# Side-chain swaps in a minibinder against a bacterial DUF433 protein

The binder covered a mostly helical surface on its target, a bacterial DUF433 domain-containing protein. The site combined an acid-rich stretch, neighbouring loops, and a run of largely nonpolar helical side chains farther along the chain. All structures and binding effects described here were computed, and none was measured in a laboratory.

Target sequence: MRLEDYFDFLGPNVIRIKGHRINLEDIVDYYCEGYSPEQIAQEFPGLSLEKIYATIAYYLHNKTDVDAYMKRLAKSFEEETREEAQELSPVAQRIRMLKTRQARGTLRNF

Starting binder, 79 residues: MTKEEFIERLLELGAEYFSDEIAVAFRRRVLEEKDLPPKDLALIADRYGRYALDPEQRAEFRRRVRAAREEAEAEEAAQ

Predicted complex (target, then binder):
């Protein structure tokens, strides 16, 4: 059995632990903050120690690629969160649209 | 606590720890996924805390989310 066999690689930004909704980065973040595998297990009921150790081993073996993956996720989170907040604020959206229309008209006249 | 009370507790924690922008996004995401079990709702909360909080605040937030999850799971197990 290979370490990759513990995961479903569902896309460039989704590495999921087989049989769970838990992603690779959910475990690696705890590990990088100094949590032991046993402490991590307490945070994820139903996730076996075997899968936790396999995830840590995968990270350590593929550190450069996993670090790049996690950086992409952080950037994606920031962009998605900003966009969602703007969609849930109708007043801010309406003001933004009015400012965009005024700016386009001004620029085009020059 | 009931699952509904757990969801309310997560939203209260989000309002307490996150900036207004992130708290709004977090609220929307939790309510969209409200039918998920407490463990998966807690996972959503932990993911937001990962990116929104500095390490000290994140550790505190994680402890409070875990405590609430354990209360919700204990009530489900007792039924």

Each round applied its swaps to the running best, beginning with this starting binder. Swaps always refer to binder positions.

## Round 1: D46S

In this model, D46S appeared to leave the binder better at binding the target. On binder helix 3, D46 had hydrogen-bonded to target Y30 while sitting near the negative charge of target E43. Serine kept the hydrogen bond without the charge, which probably relieved repulsion. Binder R62 also gained a salt bridge to target D29. D46S was carried forward.

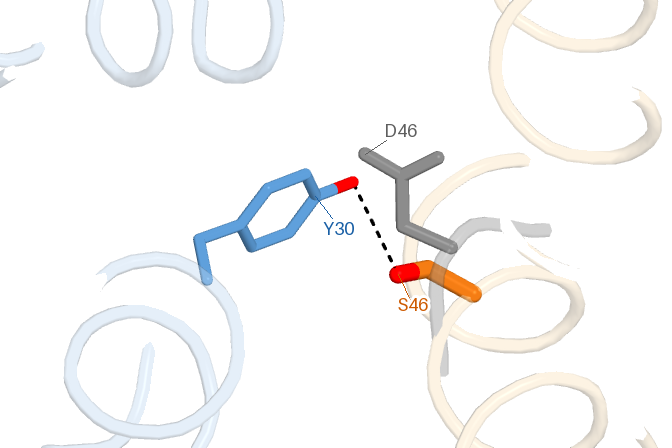
D46S beside target Y30, with the old side chain in gray, the new one in orange and the target in blue. Throughout, dashed lines are the polar contacts of just the one model drawn; the description keeps to bonds found in a majority of the models.

## Round 2: R27E and R50E

Relative to the running best, R27E with R50E reduced predicted binding. On binder helix 3, R50 had formed salt bridges with target D26 and D29, whereas E50 put a negative charge near target D29 and E33. The pose shifted, and binder E27, at a previously unengaged position, reached target V91 and paired with R94. Repulsion at the acidic patch plausibly outweighed that gain. Neither swap was kept.

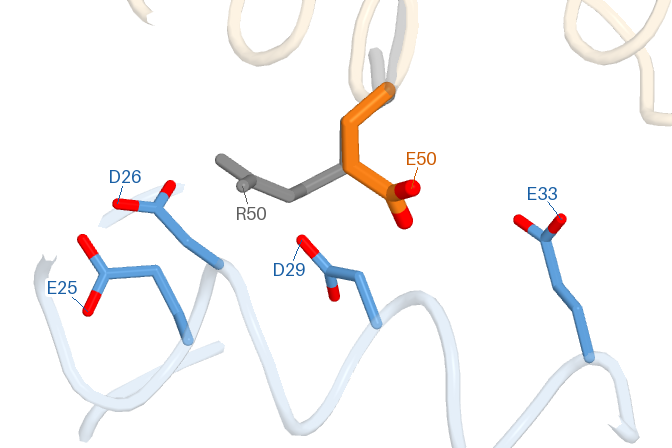
R50E with target E25, D26, D29 and E33.

## Round 3: R28H and A59R

Carrying R28H and A59R, the binder was predicted to attach more firmly. On helix 2 of the running best, R28 had only grazed target E84 and E87, while histidine settled against target L88. On helix 4, the longer R59 lay against target Y35 and hydrogen-bonded to the backbone of target E33. Either swap could have supplied the benefit, and both joined the running best.

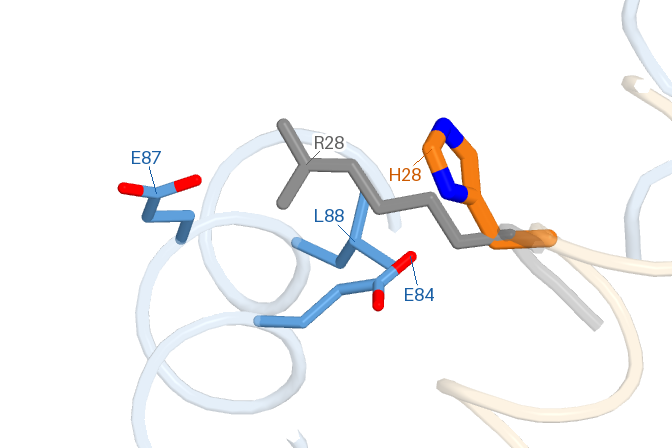
R28H with target E84, E87 and L88.

## Round 4: L11Y and R58I

L11Y and R58I appeared to make the modelled binder worse at binding. Position 11, on binder helix 1, had no stable contact as either residue. On helix 4, isoleucine gave up the salt bridge and packing between R58 and target E33 and offered nothing in return, making it the likelier cause. The pair was dropped.

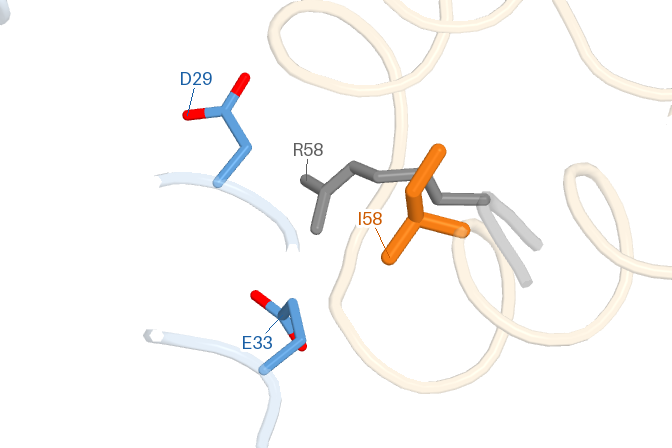
R58I with target D29 and E33.

## Round 5: E21W and Y51F

The computed effect of E21W with Y51F was a large reduction in binding. Binder E21, on helix 2, had rested against target A85, and Y51, on helix 3, against target L73, A74 and F77. The variant could not be placed reliably on the target, so its contacts could not show whether tryptophan's bulk or the missing hydroxyl was responsible. The running best stood.

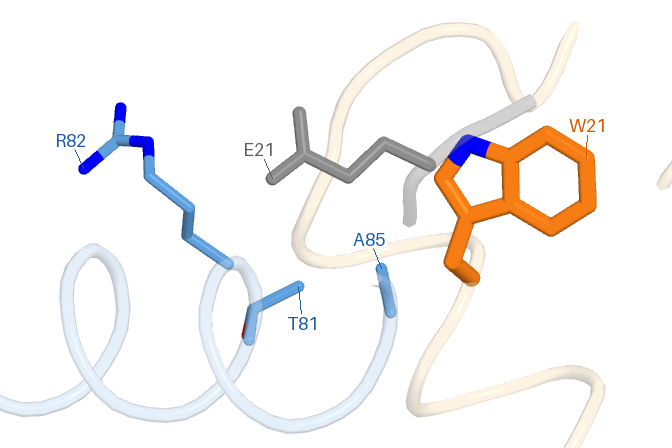
E21W laid onto the earlier design's pose, with target T81, R82 and A85.

## Round 6: R62L

With R62L, the binder was expected to attach far less firmly. From binder helix 4, R62 had formed a salt bridge with target D29 and a hydrogen bond with target Y30. Leucine still touched Y30 but could make neither polar interaction, and binder S46 lost its own bond to that tyrosine. This lone swap suggested that nonpolar contact was not enough here. R62 stayed.

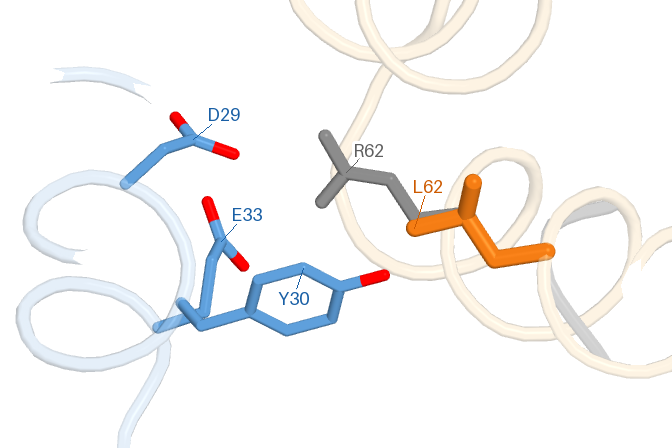
R62L with target D29, Y30 and E33.

## Round 7: A25V and R50M

In the model, A25V and R50M together left the binder better at binding. On binder helix 2, alanine had scarcely reached the target, while valine fitted against target T81, E84 and A85. Binder M50 gave up the arginine's salt bridge to target D29 but lay along E25 and D29. The pose shifted, and binder R58 picked up a bridge to D29, perhaps compensating. Both swaps were carried forward, their separate contributions unresolved.

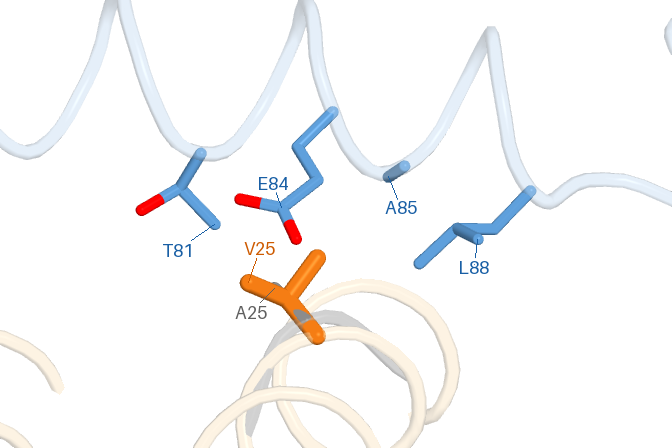
A25V with target T81, E84, A85 and L88.

## Round 8: S46T and E73M

Compared with the running best, S46T with E73M did essentially nothing to predicted binding. Threonine exchanged the serine's hydrogen bond to target Y30 for packing against it. On binder helix 4, methionine made fuller contact with target P45 than E73 had. These changes may have been minor or may have cancelled, and neither was kept.

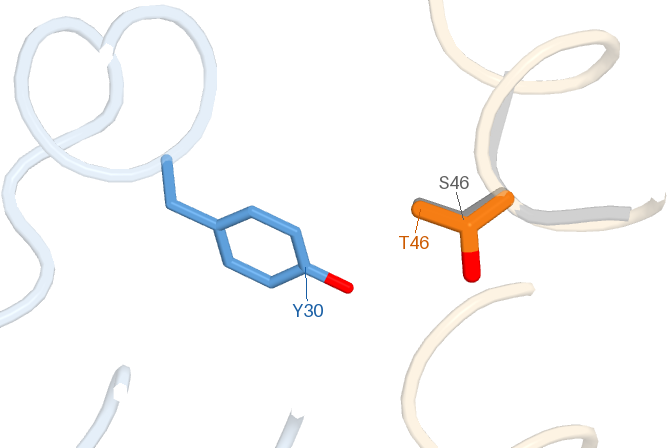
S46T with target Y30.

## Round 9: Y48F

Carrying Y48F, the binder was predicted to hold on about as firmly as before. Either ring on binder helix 3 lay against target F77, so the hydroxyl seemed dispensable. Elsewhere, binder R29 gained a salt bridge to target E84, while binder L43 and S46 lost their links to target F44 and Y30, respectively. The running best retained Y48.

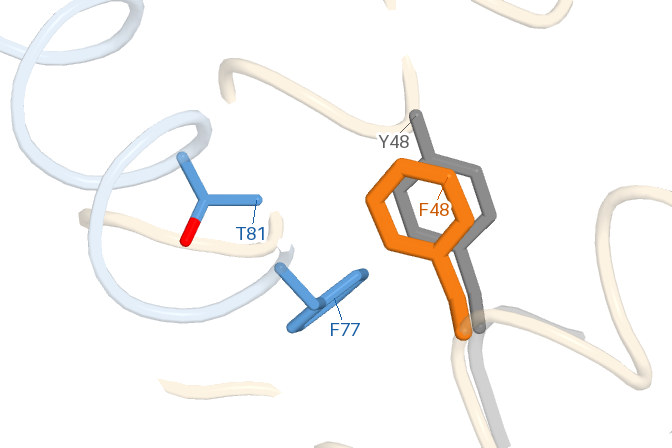
Y48F with target F77 and T81.

## Round 10: H28F and L43K

H28F with L43K appeared, in this model, to leave the binder far worse at binding. On binder helix 3, L43 had nestled among target R21, I22, D26 and F44. Lysine kept only I22 and F44, and binder D40 and R47 lost contacts with target R21. Binder F28 still met target L88 but lacked the histidine's hydrogen bond to E84. A charge in the partly nonpolar leucine site was a plausible cause, though not an isolated one. Both swaps were discarded.

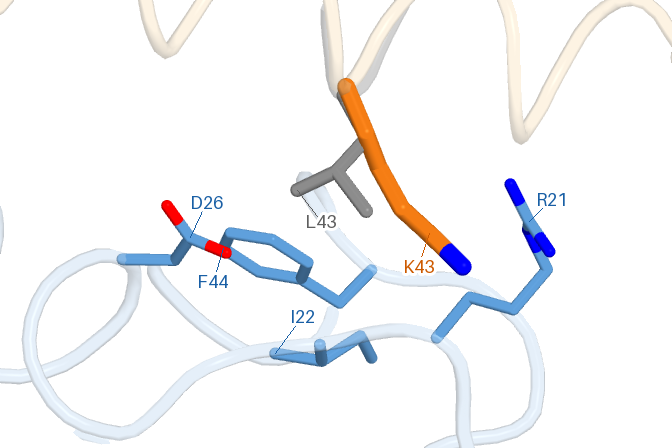
L43K with target R21, I22, D26 and F44.

## Round 11: R58A and R59A

What R58A and R59A did to computed binding was reduce it. Binder R58 had formed salt bridges with target D29 and E33, while R59 had reached target Y35 and the E33 backbone. Neither alanine made a lasting contact, suggesting that this part of helix 4 needed reach, charge or both. The arginines stayed.

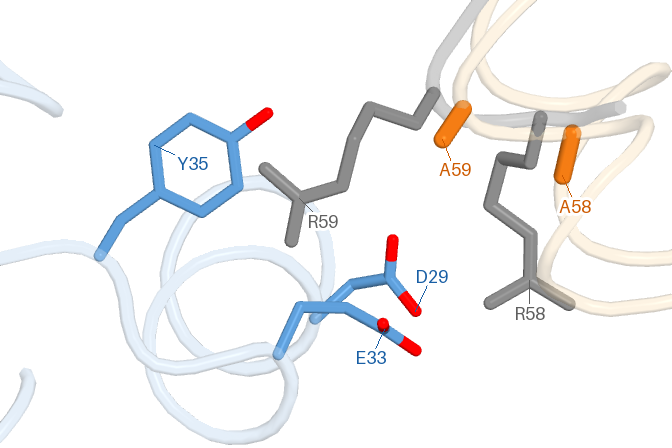
R58A and R59A with target D29, E33 and Y35.

## Round 12: H28F and K39Y

With H28F and K39Y, the binder was expected to attach with about equal firmness. On binder helix 3, K39 had only brushed target P45, whereas tyrosine lay against F44 and P45 and hydrogen-bonded to the P45 backbone. Against that, binder F28 again lacked the bond to target E84, and binder L43, S46 and R66 lost interactions. Tolerance of H28F here pointed toward L43K as the larger problem in round 10, although Y39 might have masked a cost. Neither swap was adopted.

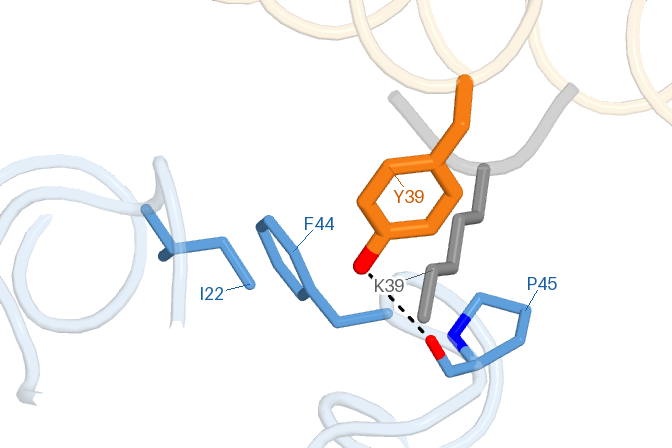
K39Y with target I22, F44 and P45.

## Round 13: R62N and E73N

In the model, R62N and E73N left the binder much worse at binding. Binder N62 hydrogen-bonded to target Y30 but, being neutral, could not replace the salt bridge to target D29. At binder position 73, only a faint contact with target P45 disappeared. Together with round 6, this suggested that position 62 depended on the arginine's length and charge. The running best was unchanged.

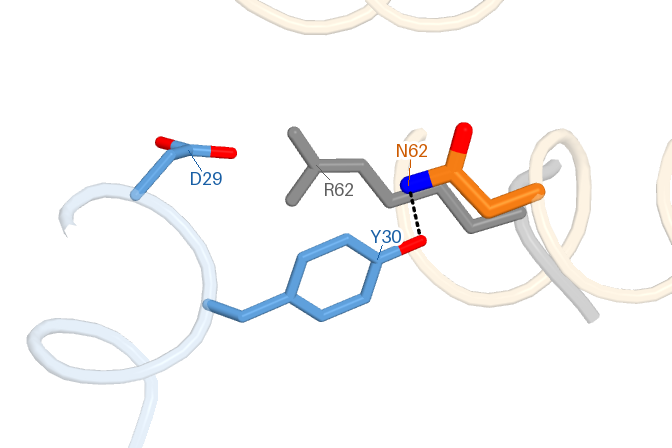
R62N with target D29 and Y30.

## Round 14: R47H and R66L

Relative to the running best, R47H with R66L sharply reduced predicted binding. On binder helix 3, R47 had paired with target D26 and hydrogen-bonded to the backbone of target R21, but histidine engaged only D26, without a salt bridge. On helix 4, L66 touched target Y30 and E43 but lost the arginine's hydrogen bond to Q42 and salt bridge to E43. Binder D40 and L43 also lost packing against the target's R21 loop. Either swap could have been costly, and both were dropped.

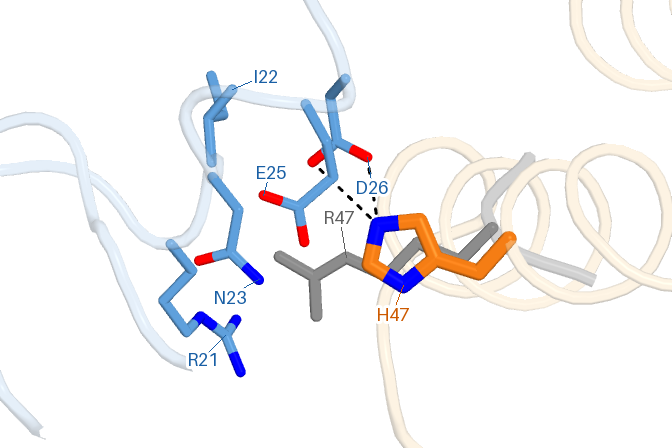
R47H with target R21, I22, N23, E25 and D26.

## Round 15: Y48F and P55H

Carrying Y48F and P55H, the binder was predicted to attach about as firmly as the running best. Binder F48 again met target F77. On helix 4, H55 kept the proline's contact with target E33 and added a hydrogen bond, while binder L43 lost touch with target F44. The new bond brought no evident benefit, perhaps because surface hydrogen bonds compete with water. Neither swap was kept.

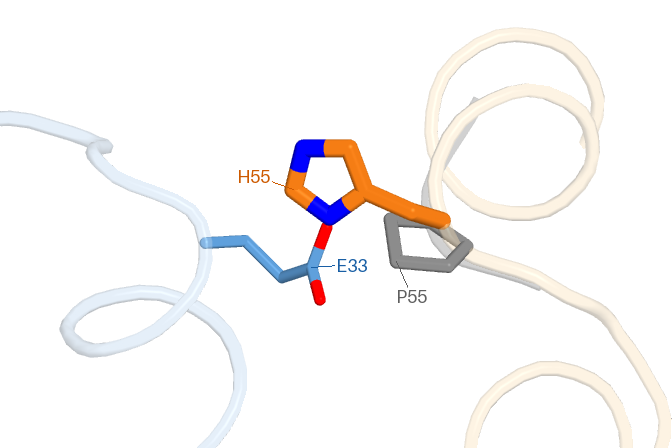
P55H with target E33.

## Round 16: R62M and R66Q

R62M and R66Q appeared to make the modelled binder worse at binding. Binder M62 lost the salt bridge to target D29 and only skimmed Y30 and E43. Binder Q66 hydrogen-bonded to target E43 in place of the arginine's salt bridge. Removing positive charge opposite these acids again seemed unfavorable, though the contacts did not explain why the drop was smaller than with R62L alone. Both arginines were retained.

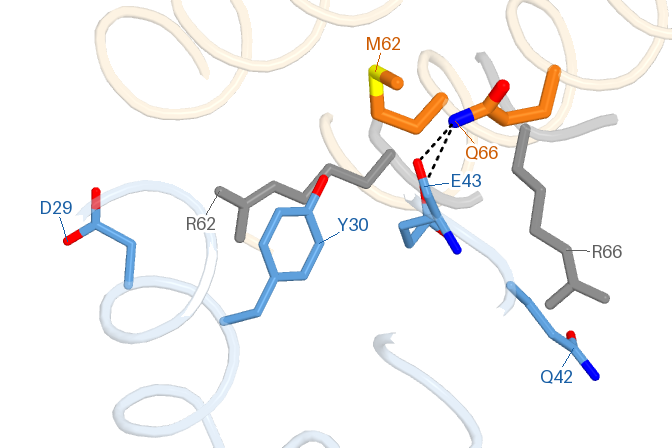
R66Q and R62M with target D29, Y30, Q42 and E43.

## Round 17: M50F and P55L

The predicted effect of M50F with P55L was to reduce binding. Binder F50 still touched target D29 but exchanged E25 for M70, and binder L55 met target E33 as proline had. Nearby, binder R58 lost its salt bridge to target D29, and R59 came away from target Y35. The rigid ring or the proline's replacement may have disturbed those arginines. The pair was set aside.

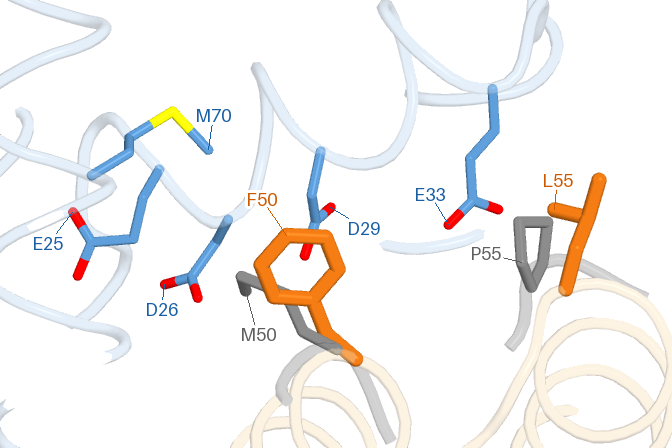
M50F and P55L with target E25, D26, D29, E33 and M70.

## Round 18: L43V and Y51D

With L43V and Y51D, the binder was expected to attach less firmly. Of the leucine's target partners, the shorter valine reached only F44. Binder D51 kept target F77 but lost the tyrosine's contact with L73 and A74. Both swaps shrank the nonpolar surface of binder helix 3, a likely reason for the decline. Neither was carried forward.

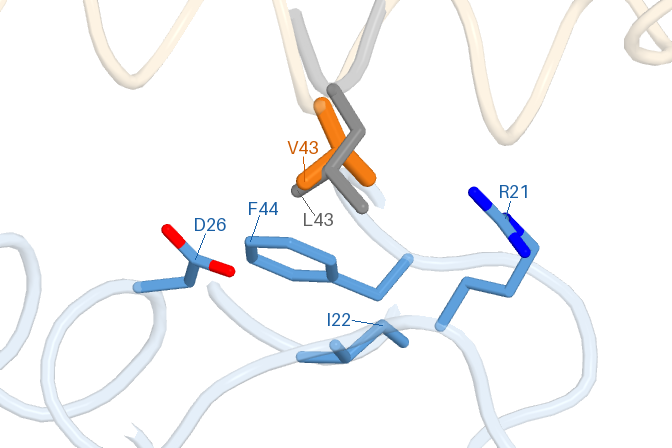
L43V with target R21, I22, D26 and F44.

## Round 19: V25M and L43F

In this model, V25M and L43F appeared to leave the binder far worse at binding. Binder F43 touched target I22 and F44 but lost R21 and D26. Binder M25 reached target F77 and E80 while leaving A85. Binder V24 and H28 came off target L88, and H28 lost its bond to target E84. The larger side chains may have overfilled sites that already fitted closely. Both were rejected.

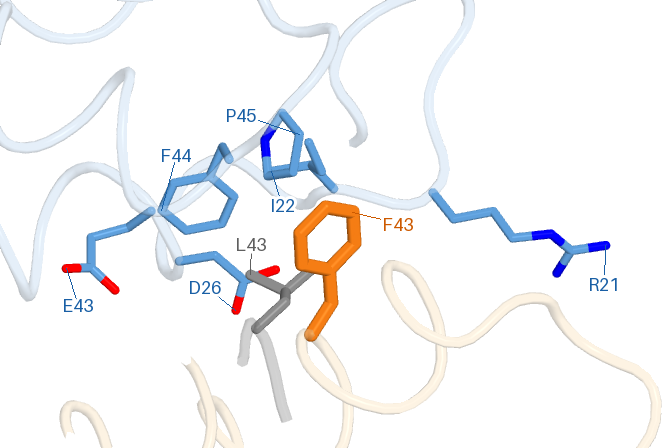
L43F with target R21, I22, D26, E43, F44 and P45.

## The final design

The best design overall came from round 7 and carried A25V, R28H, D46S, R50M and A59R. Its predicted binding was far better than that of the start, and its interface was modelled with confidence.

Final sequence: MTKEEFIERLLELGAEYFSDEIAVVFRHRVLEEKDLPPKDLALIASRYGMYALDPEQRREFRRRVRAAREEAEAEEAAQ

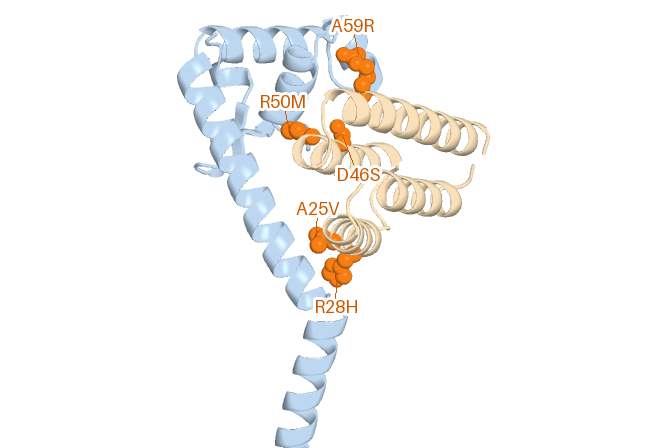
The whole final complex, with the target in pale blue, the binder in pale orange and the side chains that differ from the start as orange spheres.

## What this target wants from a binder

The predictions favored long, positive side chains facing the target's acids. The clearest case was binder R62, against target D29 and Y30. Paired swaps also supported binder R47 at target D26 and the R21 backbone, binder R58 and R59 around target D29, E33 and Y35, and binder R66 at target Q42 and E43. Not every position there needed a charge: a small neutral residue suited binder position 46, and flexible methionine served at 50.

For packing, the predictions favored a close fit over sheer size, although this evidence came mostly from paired swaps. The preferred binder had leucine at 43 among target R21, I22, D26 and F44, valine at 25 against target T81, E84 and A85, and histidine at 28 beside target L88. It also had tyrosine at 51 across target L73, A74 and F77, while tyrosine or phenylalanine served about equally at 48.

The predictions disfavored designs with acids at binder positions 46 or 50, shorter replacements for the arginines at 47, 58, 59, 62 and 66, or a charged, smaller or bulkier residue at 43. E21W with Y51F was also a combination to avoid. Added contacts at binder positions 39, 55 and 73 brought no net predicted gain, so preserving the central salt bridges and packing appeared to matter more than enlarging the interface.